Target, holo-[acyl-carrier-protein] synthase from Metschnikowia: MSMVKAIGVDMVKILRITRILQSTHRDRFLSKVLHKKELEVLARSNPERVLQFVAGSWAAKEAVFKTLDRKDQLRFQFRDWYRYNIEGKPNISRVDSFSSDQFLLSISHDGDHLITTVLRLE

Starting binder, a nanobody of 124 residues: QVQLVESGGGLVQAGDSLRLACAASGITLGILMMGWFRQAPGKEREYIARIMWDDGDTYYADSVKGRYTISRDNAKNTAYLQMNSLKPEDTANYYCAAKVAEIVGGLALDIVYWGQGTQVTVSS

Folding the sequences together gives this model.
């Protein structure tokens, strides 16, 4: 049976992400936060899906960060992680890693707020 | 359920080529990436190459760059490692790894599977 190593939670106001995406910082923000595969998905998405995906991905990666040990936090880069759905279930994973660590993800939103929860399992 | 079987190892001479294969069975949702590691006696396991399953993007460690080529056959769920200009220091047990997407208990997980290894011995 896997053991819970940590839990991370993050909440984001969706309007904050909207403002970033409408600013001159949009491309820099996206390139830092999203993995190249996530950027490819965005290129084919409508504006409403882009907003929801970016907000969810940023909050998920923030929650992941909170589950990491200090050494791993110092080396953390958002774009090393990618979020995707399998059969309607959200998932998050570290790219280019064959580590057996697992990161369980749940996402909820209501109104203009979105919350993510991540459980790190050994 | 998911199993990885390596093949193609053996004894060769310096300068020879060898092609390893890693066949995955029991895949339900899909392979995300496959890679190769090697471990020489008394040394730590070395990550040497990997290929992303969707777009074929590759990575190589400096120790093998230019001599090894990783490829895939999506239809057969198989990754290949072409090893050219082999040197005695390439002698090792070569292990395949696959990162696979699975639903476990209603949750989507990335699970890593390992093969049993195939021995490559390069004599001088």
């Amino acid at each position: 049976m896997s053991m819970v190593k940590a839990i991370g939670v993050d909440m984001v106001k969706i309007l904050r992400i909207t403002r970033i995406l409408q600013s001159t910082h949009r491309d820099r923000f996206l390139s830092k936060v999203l993995h190249k595969k996530e950027l490819e998905v965005l290129a084919r998405s409508n504006p409403e899906r882009v907003l929801q995906f970016v907000a969810g991905s940023w909050a998920a990666k923030e929650a992941v960060f909170k589950t990491l040990d200090r050494k791993d936090q110092l080396r953390f880069q958002f774009r090393d992680w990618y979020r995707y759905n399998i059969e309607g279930k959200p998932n998050i994973s570290r790219v280019d890693s064959f580590s057996s660590d697992q990161f369980l993800l749940s996402i909820s939103h209501d109104g203009d707020h979105l919350i993510t929860t991540v459980l790190r399992l050994e | 359920q998911v199993q990885l079987v390596e093949s193609g190892g053996g004894l060769v001479q310096a300068g020879d080529s060898l092609r390893l294969a890693c066949a995955a069975s029991g895949i339900t949702l899909g392979i995300l990436m496959m890679g190769w590691f090697r471990q020489a006696p008394g040394k730590e396991r070395e990550y040497i190459a990997r290929i992303m399953w969707d777009d074929g993007d590759t990575y190589y460690a400096d120790s093998v760059k230019g001599r090894y080529t990783i490829s895939r056959d999506n239809a057969k769920n198989t990754a290949y490692l072409q090893m050219n200009s082999l040197k005695p220091e390439d002698t090792a047990n070569y292990y395949c790894a696959a990162k696979v997407a699975e639903i476990v208990g209603g949750l989507a997980l990335d699970i890593v599977y390992w093969g049993q290894g195939t021995q490559v011995t390069v004599s001088s």

The site spans a target helix carrying K36, K37 and E40, strands carrying Y84, I86, N91, S93 and L104, and a loop running through D96, S97 and F98. The binder's CDR2 faces the helix, CDR3 lies along the strands, and residues from the CDRs and framework surround F98. Numbering runs sequentially along each chain and follows no antibody scheme.

All structures and outcomes here come from prediction, and none was measured in a laboratory. Each variant is built on and compared with the reference, the best design up to that point, beginning with the starting binder.

What does A108P do, given that this CDR3 alanine rests against the target's I86 and N91? Predicted affinity is lower, and the reference stays. Proline keeps those contacts and adds the target's K89, so lost contact is not the explanation. Its ring may constrain the backbone in a way that suits this stretch poorly.

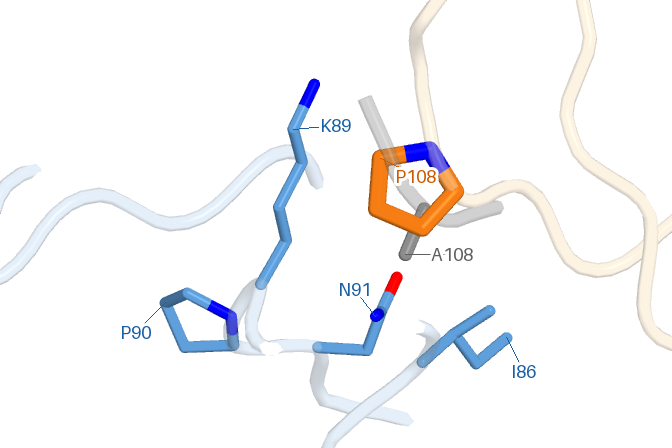
A108P beside target I86, K89 and N91, with the old side chain gray, the new one orange and target residues blue. Each close-up shows one of several predicted models, with close polar atoms joined by dashes; only those that persist from model to model count as bonds in the text.

How do M33T, G35Y and D55T fare together? In CDR1, M33 lies against the target's D96, S97 and F98, and G35 grazes F98, while D55 in CDR2 sits near the like charge of target E40. The calculation strongly disfavors the variant and cannot place it reliably. Shortening residue 33 and crowding position 35 may disturb the space around F98, outweighing any relief of charge repulsion.

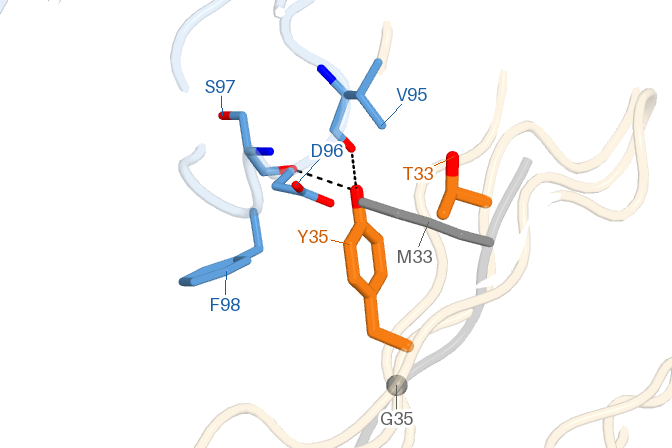
M33T and G35Y near target D96, S97 and F98.

What follows from A108Y, D110L and V112F in CDR3? A108 meets the target's I86 and N91, and V112 meets F98. D110 hydrogen-bonds to target Y84 and S93 and, through its backbone, to Q102. Predicted binding is greatly reduced, and no dependable binding geometry emerges. The added bulk may be more than this closely fitted loop can hold, though no single mutation can be blamed.

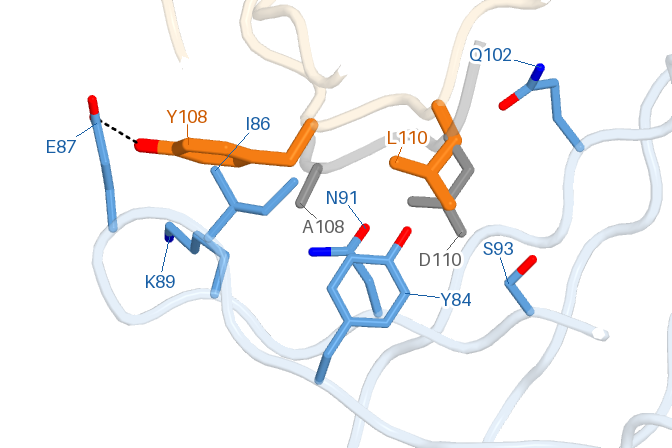
D110L and A108Y among target Y84, I86, N91, S93 and Q102.

How does the binder respond to A97I, A108H and V112W? Its A97 and V112 both touch the target's F98, and A108 touches I86 and N91. The modelled interaction gets much weaker, with the binder's position left uncertain. Again small side chains have given way to larger ones, which suggests limited room, this time with D110 intact.

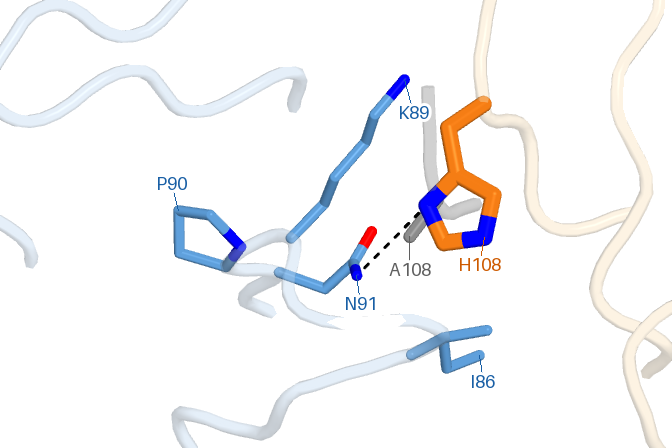
A108H beside target I86, K89 and N91.

What is the effect of M52Y, at a CDR2 methionine that only brushes the target's K37? Predicted binding is essentially unchanged, so the mutation is not kept. Tyrosine makes fuller contact with K37, but the binder's K99 loses its hydrogen bond to the backbone of target R94. The gain and the loss may roughly cancel.

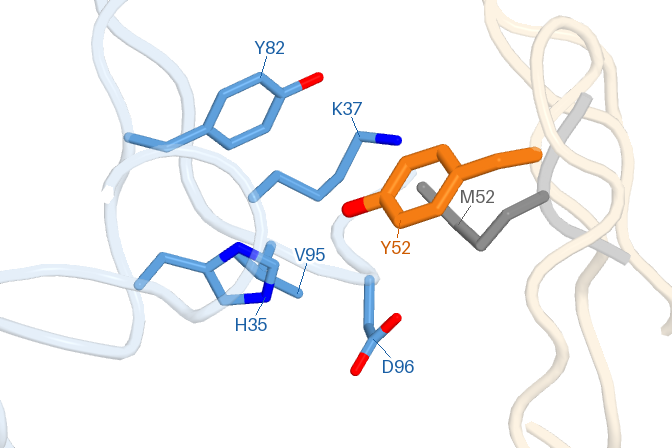
M52Y near target K37, Y82 and V95.

What comes of D54L, where the binder's aspartate forms a salt bridge with the target's K37? Predicted affinity is lower, and the variant has no trustworthy placement. Leucine cannot pair with a lysine's positive charge, so this single mutation suggests that the salt bridge helps hold CDR2 against the helix.

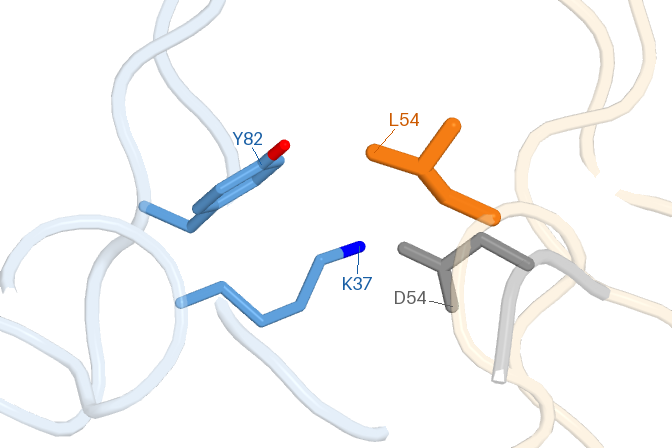
D54L beside target K37 and Y82.

How do M52Y, A101P and D110A behave in combination? M52 and A101 make only glancing contact with the target's K37 and I86, respectively, while D110 hydrogen-bonds to Y84, S93 and Q102. Predicted affinity is much higher, and this variant becomes the reference.

Y52 now leans on K37, P101 sits against I86, and A110 keeps only the backbone bond to Q102. The binder's Y47 gains a hydrogen bond to the target's D96 backbone, while its K99 loses the one to R94. Since M52Y was neutral alone, the gain probably involves one or both CDR3 mutations. Proline may steady the loop, and alanine may avoid the cost of burying a charge.

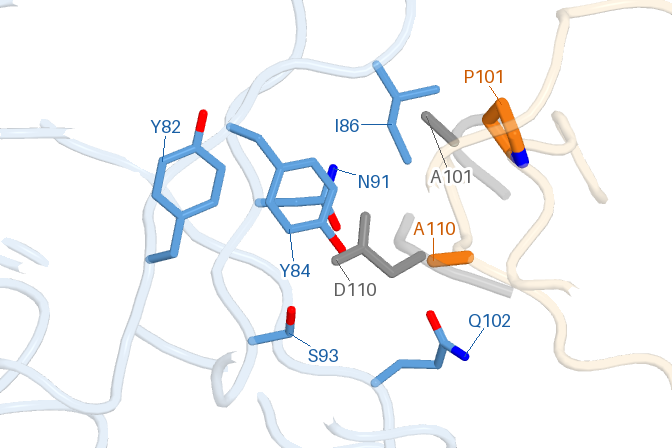
D110A and A101P near target Y84, I86, S93 and Q102.

What happens with R50Q, D54E and D55E in CDR2? R50 forms a salt bridge with the target's D96 and touches F98. Both aspartates pair with target K37 in this reference, with D55 still near E40. The variant is heavily disfavored by the calculation.

Q50 still touches F98 but loses the salt bridge, and neither glutamate holds a lasting target contact. The binder's Y47 also loses hold of D96 and F98, and new contacts elsewhere do not compensate. Side-chain length may matter as well as charge, although the loss of R50 could itself explain much of the result.

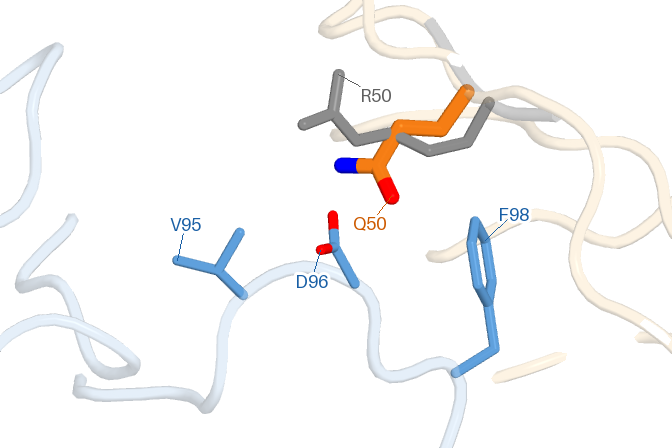
R50Q beside target V95, D96 and F98.

Where do L29S, D57S and A108P lead? The binder's L29 lies against target E87, D57 forms a salt bridge with K36, and A108 contacts I86 and K89. Predicted binding is reduced. S29 scarcely reaches E87, and S57 has no consistent partner. P108 adds contact with target L104 and a backbone hydrogen bond to N91, but it was disfavored alone earlier, so any of the mutations could contribute.

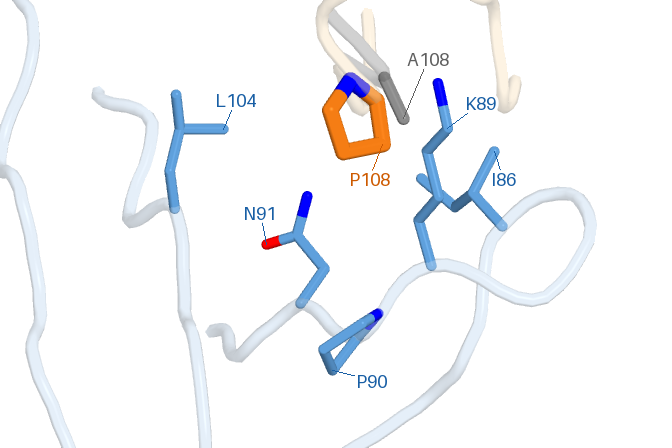
A108P near target I86, K89, N91 and L104.

What does V112L do at a CDR3 position bordering the target's F98? The modelled interaction gets weaker. Leucine touches both F98 and target S99, and the binder's K99 gains a hydrogen bond to the S99 backbone. However, the binder's M33 loses contact with target D96, and Y47 bonds to the D96 side chain instead of its backbone. The longer residue may nudge the target loop out of its preferred seat.

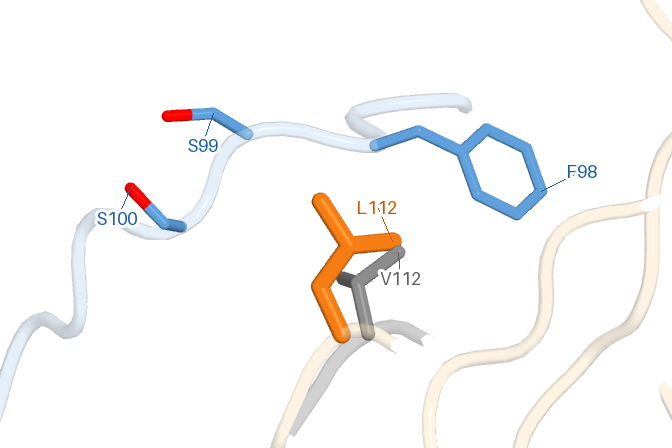
V112L beside target F98, S99 and S100.

How do G35Y, D54P and A110M fare? G35 is at the edge of the target's F98, D54 pairs with K37, and the A110 backbone hydrogen-bonds to Q102. Predicted affinity is far lower, and the calculation finds no convincing arrangement of the complex. Losing the D54 charge was unfavorable before, and extra bulk at 35 or 110 may add to the cost.

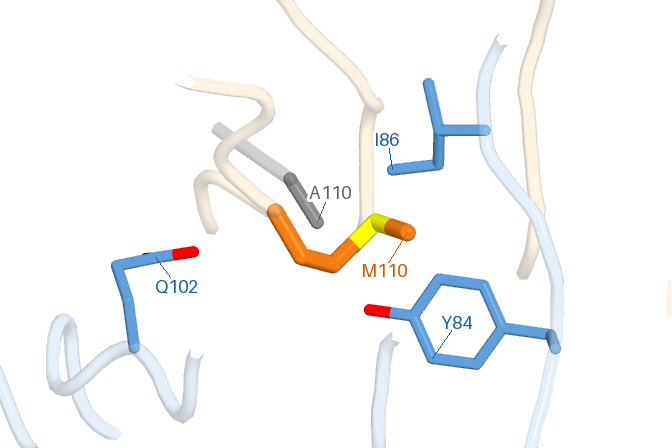
A110M near target Y84, I86 and Q102.

What results from M33S, Y52E and P101V? The binder's M33 spans the target's D96, S97 and F98, Y52 contacts K37, and P101 contacts I86. Predicted binding is sharply reduced, and the docking is too uncertain to yield contacts. Serine offers less reach, glutamate removes an aromatic face in an already acidic CDR2, and valine lacks proline's rigidity. Any of these might matter.

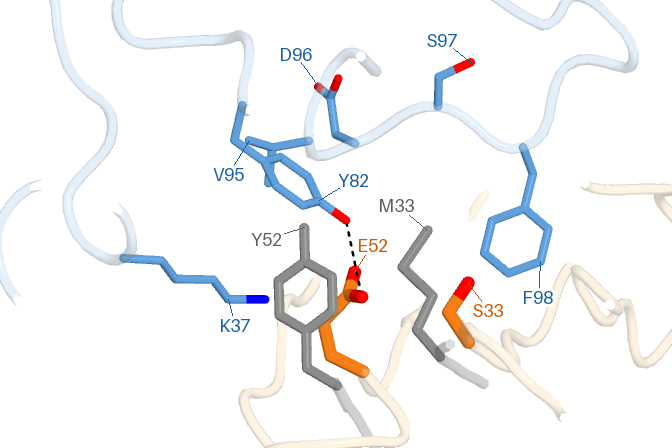
Y52E and M33S near target K37, Y82, D96 and F98.

What does M33R do to the same contact with the target's D96, S97 and F98? Predicted binding is improved, and the mutation enters the reference. Arginine stays against F98 while hydrogen-bonding to target Y82, S93 and the S97 backbone. The binder's K99 gives up its own bond to S97 and touches F98, and Y52 gains contact and a hydrogen bond with target V95. Arginine probably fits because its long stem can cover F98 while its tip reaches oxygen atoms that methionine cannot bond to.

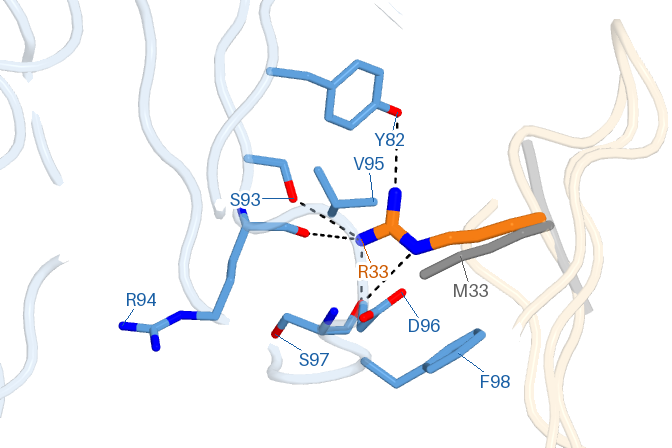
M33R among target Y82, S93, S97 and F98.

How does the design respond to Y59G, P101T and I103L? These binder residues rest against the target's D96, I86 and E87, respectively. The modelled interaction gets much weaker. T101 still meets I86, but G59 and L103 keep no regular target contact. The binder's L29 and L32 also lose E87 and Y84, and R33 loses its bond to Y82, although A108 picks up E87. Such scattered losses suggest that the loops have shifted.

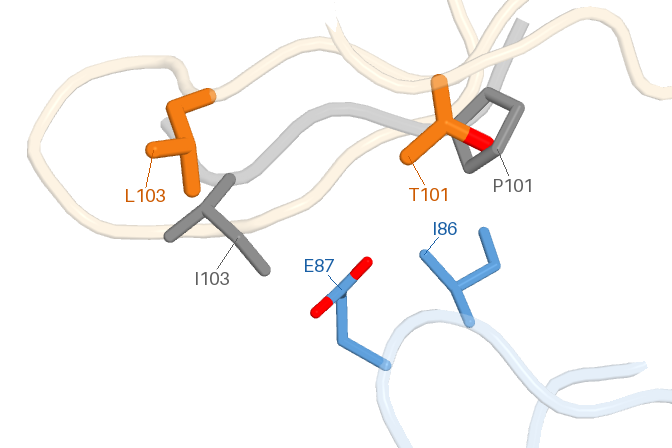
P101T and I103L beside target I86 and E87.

What is the outcome of R33M, P101A and A110P? R33 hydrogen-bonds to the target's Y82, S93 and S97 and touches F98, P101 meets I86, and the A110 backbone bonds to Q102. The calculation disfavors this variant by a wide margin.

M33 touches D96 and F98 without arginine's hydrogen bonds, and A101 still meets I86. P110 contacts I86 and Q102 but loses the backbone bond, plausibly because proline has no amide hydrogen. Undoing M33R probably accounts for part of the decline.

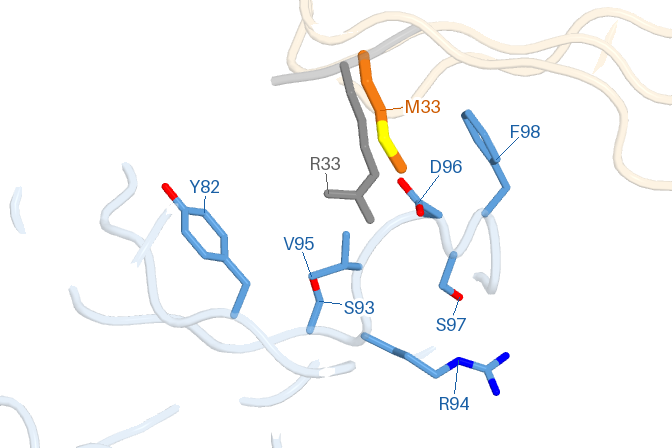
R33M among target Y82, S93, D96 and F98.

What do Y59M, G106K and I111P bring? The binder's Y59 lies against target D96, while G106 and I111 only skim K89 and Q102, respectively. Predicted affinity is higher, and all three mutations join the reference.

M59 keeps the D96 contact, the K106 backbone hydrogen-bonds to K89, and P111 remains marginal to Q102. The binder's R33 loses its bond to Y82, and its K99 lets go of target F98 and S99. Replacing glycine and adding proline may stiffen CDR3 in a useful shape, but no variant separates these mutations.

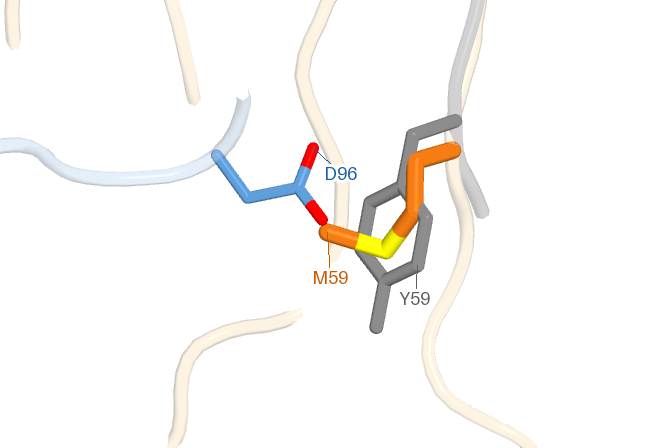
Y59M beside target D96.

What happens with L32M, Y52F and A97S? The binder's L32 contacts target Y84, and A97 contacts F98. Y52 now lies against the target's K37, Y82 and V95, hydrogen-bonding to Y82 and the V95 backbone. Predicted binding is greatly reduced, with no reliable model of the complex, so the reference stands. Phenylalanine lacks tyrosine's hydroxyl and serine puts a polar group beside F98, either of which could be costly, as could the change at 32.

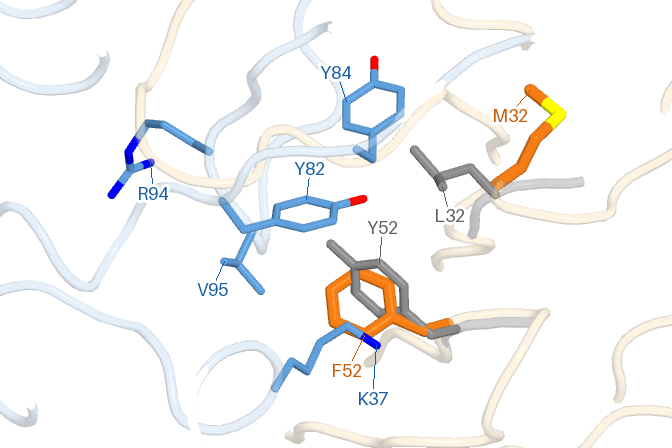
Y52F and L32M, laid onto the earlier design's pose, near target K37, Y82, Y84 and V95.

The best design overall carries M33R, M52Y, Y59M, A101P, G106K, D110A and I111P. Its predicted affinity is much higher than that of the starting binder, and its interface is modelled with confidence.

Its sequence is: QVQLVESGGGLVQAGDSLRLACAASGITLGILRMGWFRQAPGKEREYIARIYWDDGDTMYADSVKGRYTISRDNAKNTAYLQMNSLKPEDTANYYCAAKVPEIVGKLALAPVYWGQGTQVTVSS

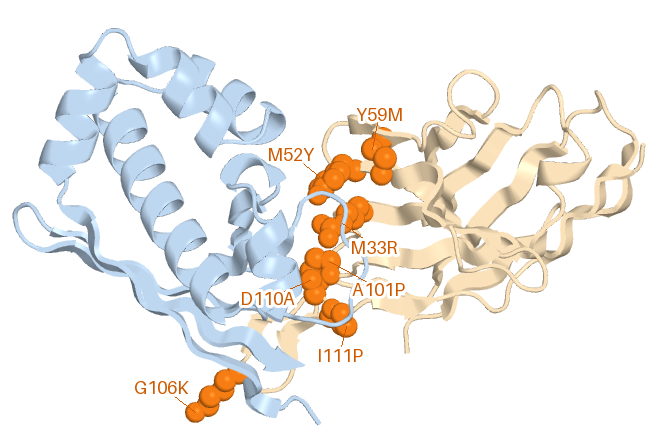
The whole final complex, with the target pale blue, the binder pale orange and side chains that differ from the start as orange spheres.

The predictions favor a binder that encloses the target's F98 with F37, Y47, R50, A97 and V112, keeping the last two small and nonpolar. Position 33 is best served by a long hydrogen-bond donor, with arginine reaching target S93 and the backbone of R94, V95 and S97. The favored designs also pair binder R50 with target D96, aspartates at 54 and 55 with K37, and D57 with K36. Tyrosine at 52 links K37, Y82 and V95, though it brought no predicted gain alone.

Along the target's strands, the calculation favors a compact CDR3, with proline at 101 against I86, alanines at 108 and 110, and backbone hydrogen bonds to K89, N91 and Q102. The clearest changes to avoid, each disfavored alone, are proline at 108, leucine at 112 and leucine in place of D54. Bulky residues at 35, 97, 108 or 110 and short ones at 33 also look unpromising, although they were tried only alongside other mutations.